Researcher: The target is an Lrp/AsnC family transcriptional regulator from Rhodosalinus, possibly just one domain of it: MSTLVFVQLRCKPGTTYQVAEEIVLREIQSELYSTSGEWDLLMKLYIPEGEDVGKFINEKVLDIPGIERSLTTLTFKVF

The starting binder is an antibody Fv: VH: EVQLVESGGVLVKPGGSLKLSCAASGFTISKAAMSWVRQTPEKRLEWVATIFVVGGAQYYTDDVKGRFTVSRDNARNNLFLQMSHLRSEDTGIYYCSRRKPYGGLDFWGRGTTLTVSS VL: DIQMTQSPTSLSVSVGETVTITCRISENIQNWVAWYQQKEGKSPQLLVYAGDKLEDGVPSRFSGSGSGTQYSLKINSLQSEDFGNYYCQHSYQYPLTFGGGTKVEIK

Predicted starting complex, target first:
């Protein structure tokens, strides 16, 4: 059973498209949006069964150049 | 099997225009970041342009900005480089290439040769 | 622009020798380095990406290493098919840049 999470990313000015491109090329997102406000990107993704959520995000997402901050929101139930 | 085949390179006078083409097969060009890289007569490699999946965003090396345009025809699986105001320093072999996740250009075409000379 | 200084510019070596090519970079690029081989008359081919990851189909005598501002490509026990030009390249940010190249030729 995979785990649904949302990741919000704050990107260095001018790098949002570069960050989004790498995410898309890695094919890790279910959905990816450009957002207004404090965060630049909102990503929906499923963590594979048996994977550590924090390790997966750190290894698959947070190495991308241009990311300044991230916030991972775990989900518990879909209504 | 992935293949990239460039075409359109010829001898052109300075100030001229030319459109290079790259036919892609074995993968869907709309799902890949595609680049043009040129090799000078001195064998140096120079990145020229990249077109993104995301938003079709385009990036260019500084000395070609305003003169070159990268584009693609997703229906025909082709990449293009429209060039204008050509200079002698644009002379070289032009490769189209595919960018893989985590960096690196994992497939390169055979190249097409552009010569800009009077 | 991120500058990549590749050394040496050329090497004259014999089959069976071990070769190390170095790429020094003006900024920390967090392992976003690729290495390419170009044989005479051919297009470049990817050997290593992400600093130390070997591209599929590349012989294990090739390896990448390094971190921060300095990266190396090593060829253990060089074979006759390994002569040619080698290039480092970063894909950390735009504009992308290549090293100046290293010609590896038979002694």
């Amino acid at each position: 059973m995979s785990t649904l999470v949302f990741v919000q990313l704050r990107c260095k000015p001018g790098t949002t498209y570069q960050v989004a491109e790498e995410i898309v090329l890695r094919e890790i997102q279910s959905e990816l949006y450009s957002t207004s406000g404090e965060w630049d990107l909102l990503m929906k993704l499923y963590i594979p069964e048996g994977e550590d959520v924090g390790k997966f995000i750190n290894e698959k997402v947070l190495d991308i150049p241009g990311i300044e901050r991230s916030l991972t929101t775990l989900t518990f139930k879909v209504f | 099997e992935v293949q990239l085949v460039e075409s359109g390179g010829v001898l052109v006078k300075p100030g001229g225009s030319l459109k290079l083409s790259c036919a892609a097969s074995g993968f869907t060009i709309s799902k890949a970041a595609m680049s043009w890289v040129r090799q000078t007569p001195e064998k140096r490699l120079e990145w020229v342009a990249t077109i993104f999946v995301v938003g079709g965003a385009q990036y260019y090396t500084d000395d070609v900005k305003g003169r070159f345009t990268v584009s693609r025809d997703n229906a025909r699986n082709n990449l293009f480089l429209q060039m204008s105001h050509l200079r002698s320093e644009d002379t070289g072999i032009y490769y189209c290439s595919r960018r893989k996740p985590y960096g690196g250009l994992d497939f390169w075409g055979r190249g097409t040769t552009l010569t800009v000379s009077s | 622009d991120i500058q990549m200084t590749q050394s040496p510019t050329s090497l004259s070596v014999s089959v069976g020798e071990t070769v190390t090519i170095t790429c020094r970079i003006s900024e920390n690029i967090q392992n976003w380095v690729a290495w390419y081989q170009q044989k005479e008359g051919k297009s470049p081919q990817l050997l290593v990406y992400a600093g130390d990851k070997l591209e599929d189909g590349v012989p294990s005598r090739f390896s990448g290493s390094g971190s921060g501002t300095q990266y190396s490509l090593k060829i253990n026990s060089l074979q006759s098919e390994d002569f040619g030009n080698y290039y480092c390249q970063h894909s950390y940010q735009y504009p992308l840049t290549f090293g100046g190249g290293t010609k590896v030729e038979i002694k």

Where do they meet?

Modeller: Around the target's helical residues Y17 to R26 and its loop residue P65. Binder residues carry HC or LC for heavy or light chain, numbered sequentially along each; unprefixed residues are the target's. All structures and binding effects are computed, not measured.

Researcher: In which direction do HC Y to F at position 102 and LC Y to W at position 92 push binding?

Modeller: Sharply downward, by prediction. HC Y102 lies against R26 and makes a backbone hydrogen bond to E22, while LC Y92 rests on P65. Both sites stay aromatic, yet the variant has no reliable pose, so the cause is unclear.

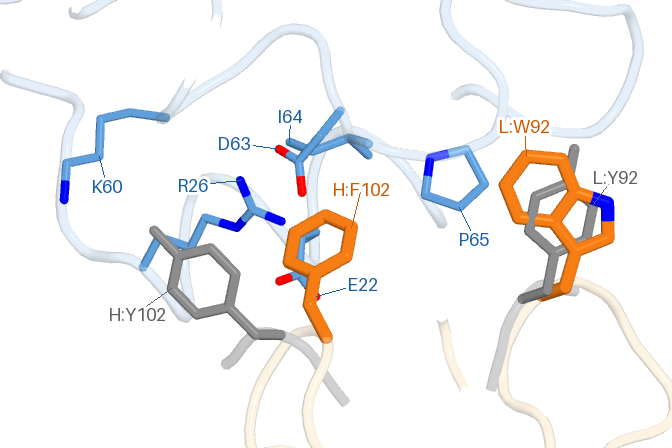
HC Y102F and LC Y92W are overlaid on the earlier pose near E22, R26 and P65, with old side chains gray, new ones orange and target residues blue. In every panel, a dashed line is a polar contact in that particular model; the text follows the consensus of the predictions, so the two can differ.

Researcher: After HC F to M at position 52 and Y to D at position 102, does the antibody bind more or less avidly?

Modeller: Far less avidly, the prediction suggests. HC M52 keeps the phenylalanine's contacts with Y17, Q18 and E21. HC D102 keeps the backbone bond and forms a salt bridge with R26, but sits near the acidic E22 and D63. Repulsion may outweigh that bridge, though either mutation could be responsible.

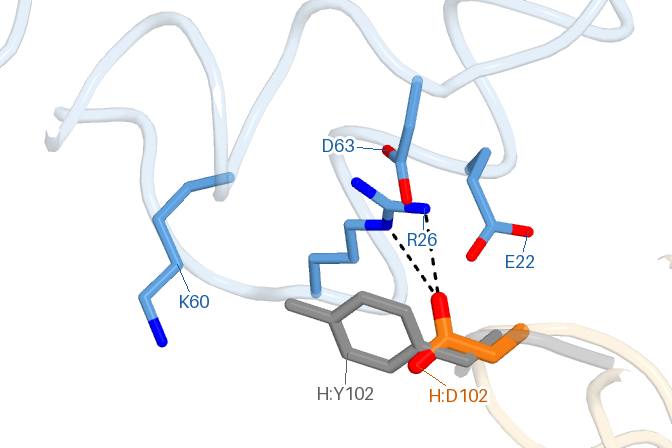
HC Y102D is shown with E22, R26 and D63.

Researcher: How do HC V to H at position 53 and V to W at position 54 alter the interaction?

Modeller: It is predicted to be greatly diminished. In CDR-H2, HC H53 keeps the valine's contacts and adds a hydrogen bond to E21. HC W54, however, loses the valine's packing on A20 and V24 and its backbone bond to E21. Tryptophan may be too bulky to sit that close to the helix.

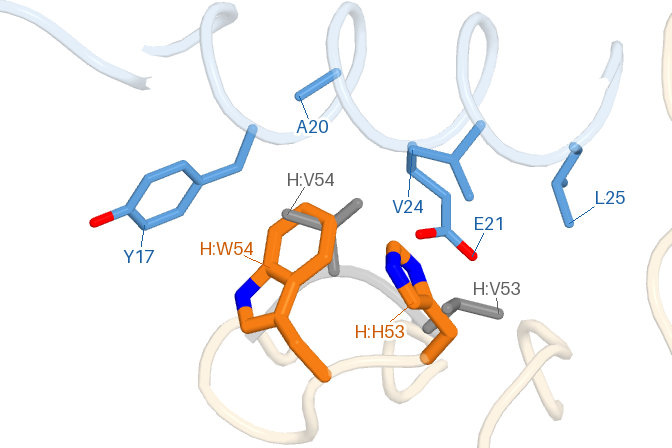
HC V53H and V54W are shown with A20, E21 and V24.

Researcher: Which way do HC F to L at position 52 and LC Y to L at position 94 move binding?

Modeller: Steeply down in the prediction, with no dependable pose. Both original rings contact Q18, and HC F52 also covers Y17 and E21. Leucine may be a poor substitute for those flat surfaces.

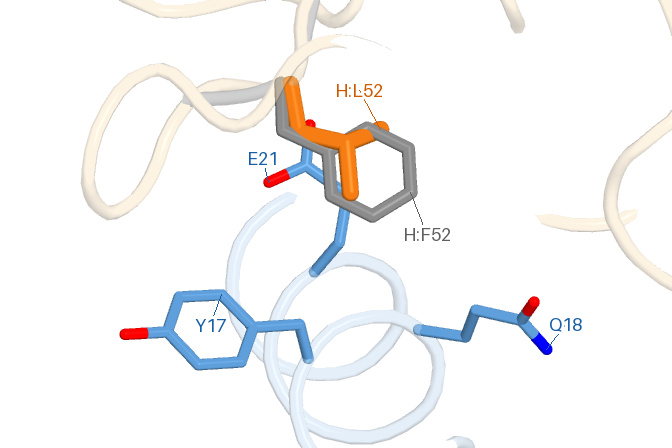
HC F52L is overlaid on the earlier pose beside Y17, Q18 and E21.

Researcher: Is binding more or less avid with HC F to N at position 52 and V to I at position 53?

Modeller: Much less avid, as modelled, and the antibody's placement is uncertain. A small polar group replaces the ring against Y17, while the side chain on E21 and V24 grows slightly. Losing the ring seems the likelier cause.

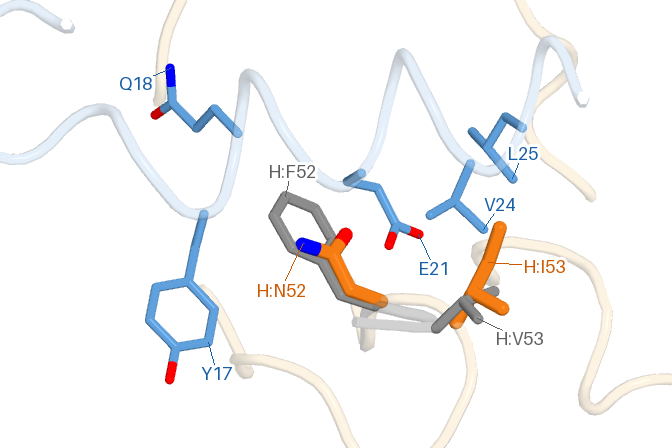
HC F52N and V53I are overlaid on the earlier pose near Y17, E21 and V24.

Researcher: What do HC P to F at position 101 and LC W to L at position 32 do to the interaction?

Modeller: They are expected to diminish it severely. HC P101, in CDR-H3, fits against L25 and R26, and LC W32 spans E22 and P65. No convincing pose emerges to tell crowding at one site from lost coverage at the other.

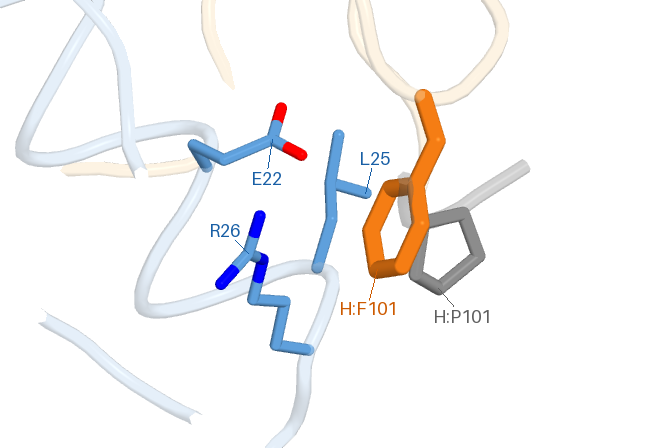
HC P101F is shown with E22, L25 and R26.

Researcher: Where do HC V to K at position 54 and LC Q to N at position 93 send binding?

Modeller: Far downward, by prediction. LC Q93 only grazes K12 and Q18, and neither new residue keeps steady contact. The interface rearranges: HC F52 leaves Y17 and Q18 for L25, and the hydrogen bond to E21 from HC V53's backbone contact is lost while HC Y59 gains one. Lysine probably suits the valine's snug, partly hydrophobic site badly, despite the nearby acid.

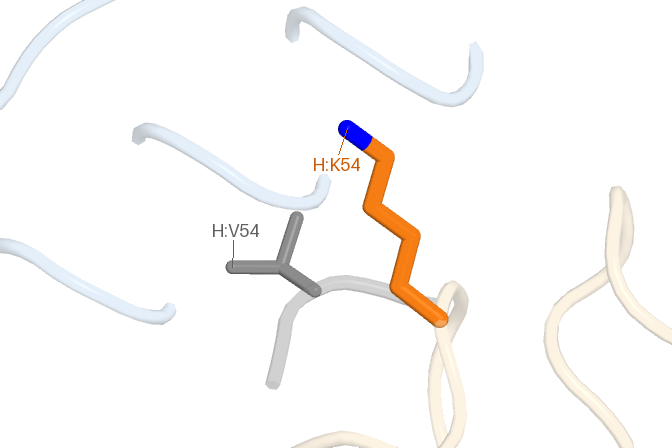
HC V54K is shown with the old binder laid onto the new pose and no target residue close enough to draw.

Researcher: After LC W to L at position 32 and Y to H at position 94, is binding more or less avid?

Modeller: Less avid, the model indicates. LC L32 still touches P65 but no longer reaches E22. LC H94 trades packing on Q18 for a backbone hydrogen bond to it. The smaller side chains plausibly cover too little surface.

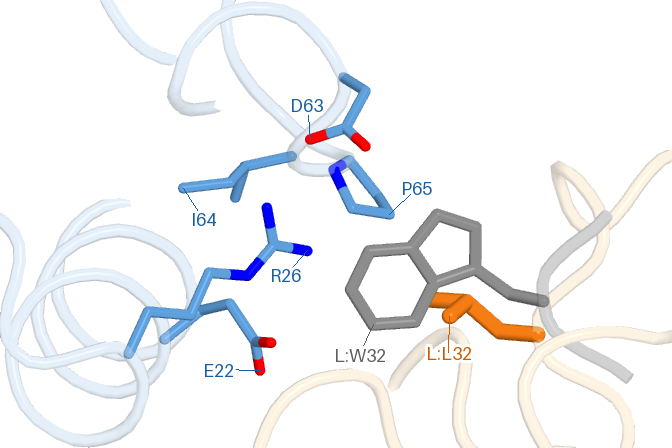
LC W32L is shown with E22 and P65.

Researcher: How do HC F to T at position 52 and Y to R at position 59 change the interaction?

Modeller: The predicted interaction is greatly diminished, and no pose is trustworthy. HC Y59 only brushes Y17 and Q18, so I suspect the loss of HC F52's packing, though the added charge could contribute.

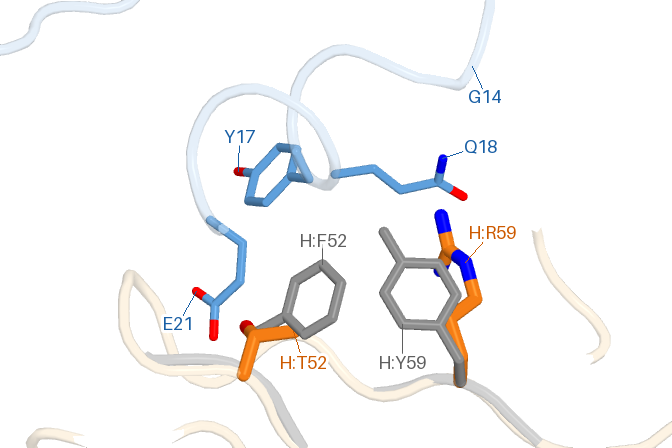
HC F52T and Y59R are overlaid on the earlier pose near Y17, Q18 and E21.

Researcher: In which direction do HC A to G at position 32 and P to A at position 101 push binding?

Modeller: Nowhere much; predicted binding stays put. HC A101 contacts L25 and R26 as proline does, so a small side chain seems sufficient. HC G32 loses a faint touch on L25, which HC A33 now packs against. The starting design remains the running best.

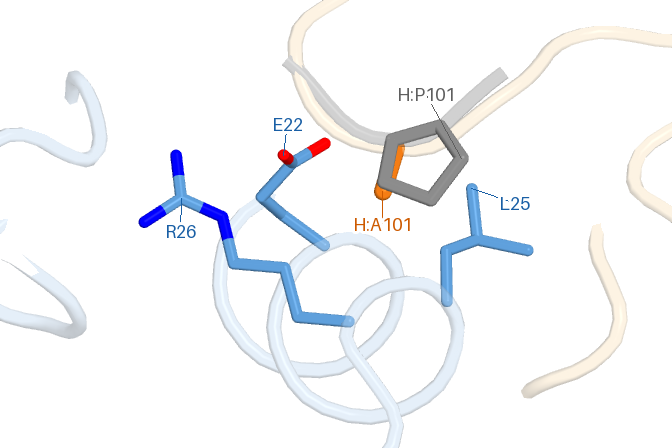
HC P101A is shown with L25 and R26.

Researcher: Does the antibody bind more or less avidly with HC V to W at position 54 and LC W to V at position 32?

Modeller: Far less avidly, by prediction, with no settled pose. This again puts bulk beside A20 and V24 and removes the ring spanning E22 and P65. Either could hurt.

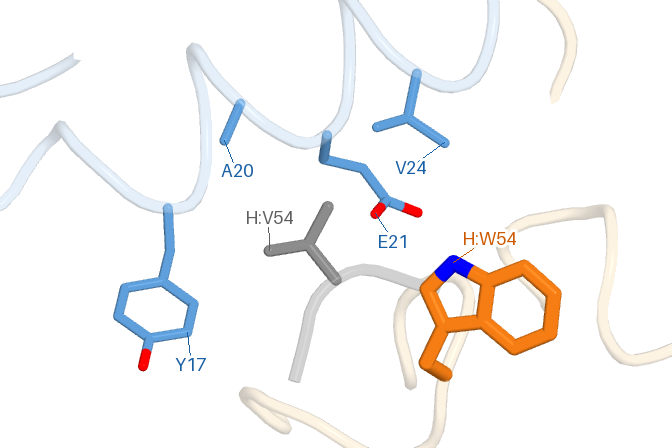
HC V54W is overlaid on the earlier pose near A20, E21 and V24.

Researcher: How do HC A to Q at position 33 and G to I at position 55 alter the interaction?

Modeller: It is predicted to be enhanced. Both original residues make only glancing contact. In CDR-H1, HC Q33 now packs on E21 and L25 and hydrogen-bonds to E21, a natural partner for its amide. HC I55 lays a hydrophobic side chain on Y17, which HC V54 and A57 stop packing against. Either mutation may supply the gain, and both enter the running best.

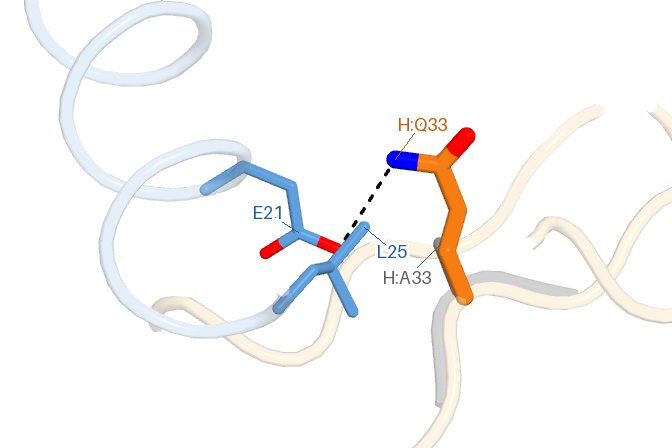
HC A33Q is shown with E21 and L25.

Researcher: From there, which way do HC V to I at position 53 and R to G at position 99 push binding?

Modeller: Upward, in the prediction. HC I53 keeps the backbone bond to E21 and the packing on E21 and V24, and reaches L25 too. HC G99 gives up arginine's salt bridge with E22 and just skims L25. Extra hydrophobic contact may compensate, or removing arginine may itself help. This also suggests that isoleucine was not the problem when paired with HC N52. Both mutations join the running best.

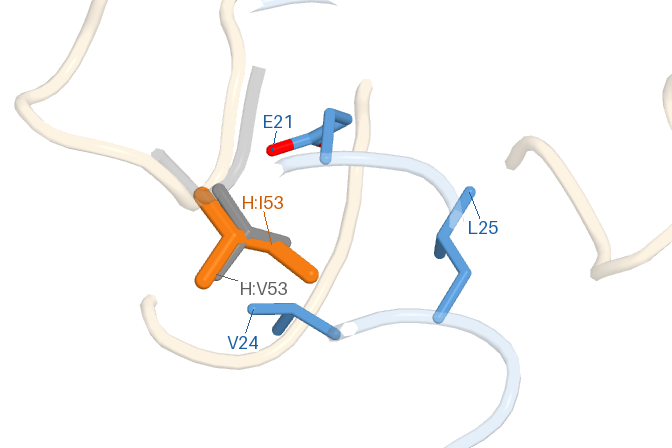
HC V53I is shown with E21, V24 and L25.

Researcher: After HC F to I at position 52 and K to I at position 100, is binding more or less avid?

Modeller: Much less avid, as modelled, with no credible pose. HC K100 hardly meets L25, so suspicion falls again on removing the ring from Y17, Q18 and E21.

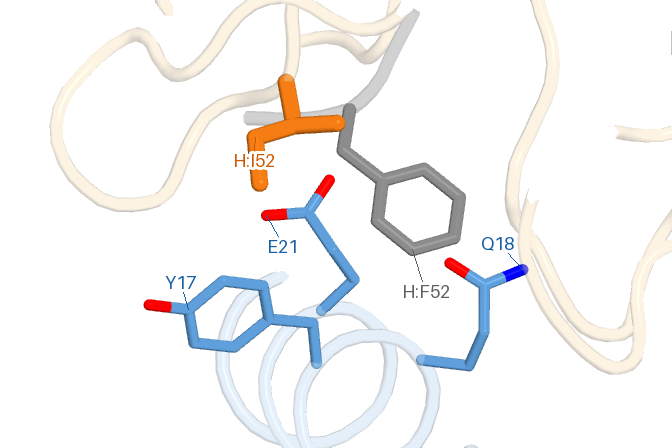
HC F52I is shown with Y17, Q18 and E21.

Researcher: What do HC I to Y at position 53 and LC Y to Q at position 94 do to the interaction?

Modeller: They are predicted to diminish it greatly. Tyrosine may crowd the isoleucine's site against V24 and L25, while glutamine removes a ring from Q18. With the pose unresolved, these remain guesses.

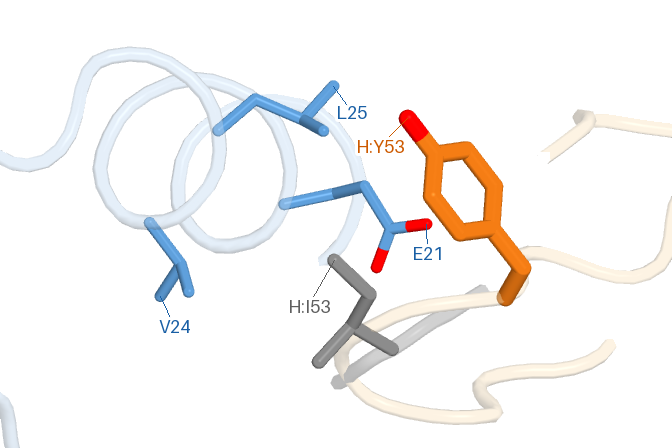
HC I53Y is shown with E21, V24 and L25.

Researcher: Which design is best overall?

Modeller: The one carrying HC Q33, I53, I55 and G99, which has a confidently modelled interface and is predicted to bind better than the start: VH: EVQLVESGGVLVKPGGSLKLSCAASGFTISKAQMSWVRQTPEKRLEWVATIFIVIGAQYYTDDVKGRFTVSRDNARNNLFLQMSHLRSEDTGIYYCSRGKPYGGLDFWGRGTTLTVSS VL: DIQMTQSPTSLSVSVGETVTITCRISENIQNWVAWYQQKEGKSPQLLVYAGDKLEDGVPSRFSGSGSGTQYSLKINSLQSEDFGNYYCQHSYQYPLTFGGGTKVEIK

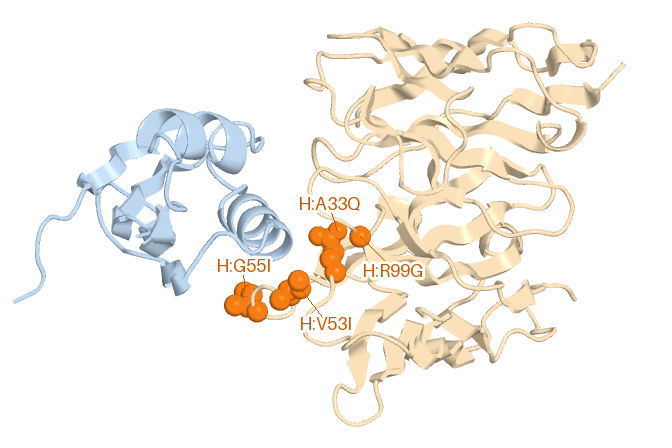
The final complex shows the target in pale blue, the binder in pale orange and the changed side chains as orange spheres.

Researcher: What does this target want from a binder?

Modeller: The predictions favor a close fit around E21, with backbone hydrogen bonds at HC I53 and V54 and an amide from HC Q33. They favor aliphatic side chains at HC positions 53 to 55, covering Y17, A20, V24 and L25, and a small one at HC position 101. They also favor keeping the rings: HC F52 on Y17 and Q18, HC Y102 on R26, LC W32 and Y92 on P65, and LC Y94 on Q18. The salt bridge to E22 appears dispensable.

They disfavor replacing HC F52, adding bulk or charge at HC position 54, placing an acid near E22 and D63, and shrinking LC W32. Because every variant pairs two mutations, each single-position preference is an inference.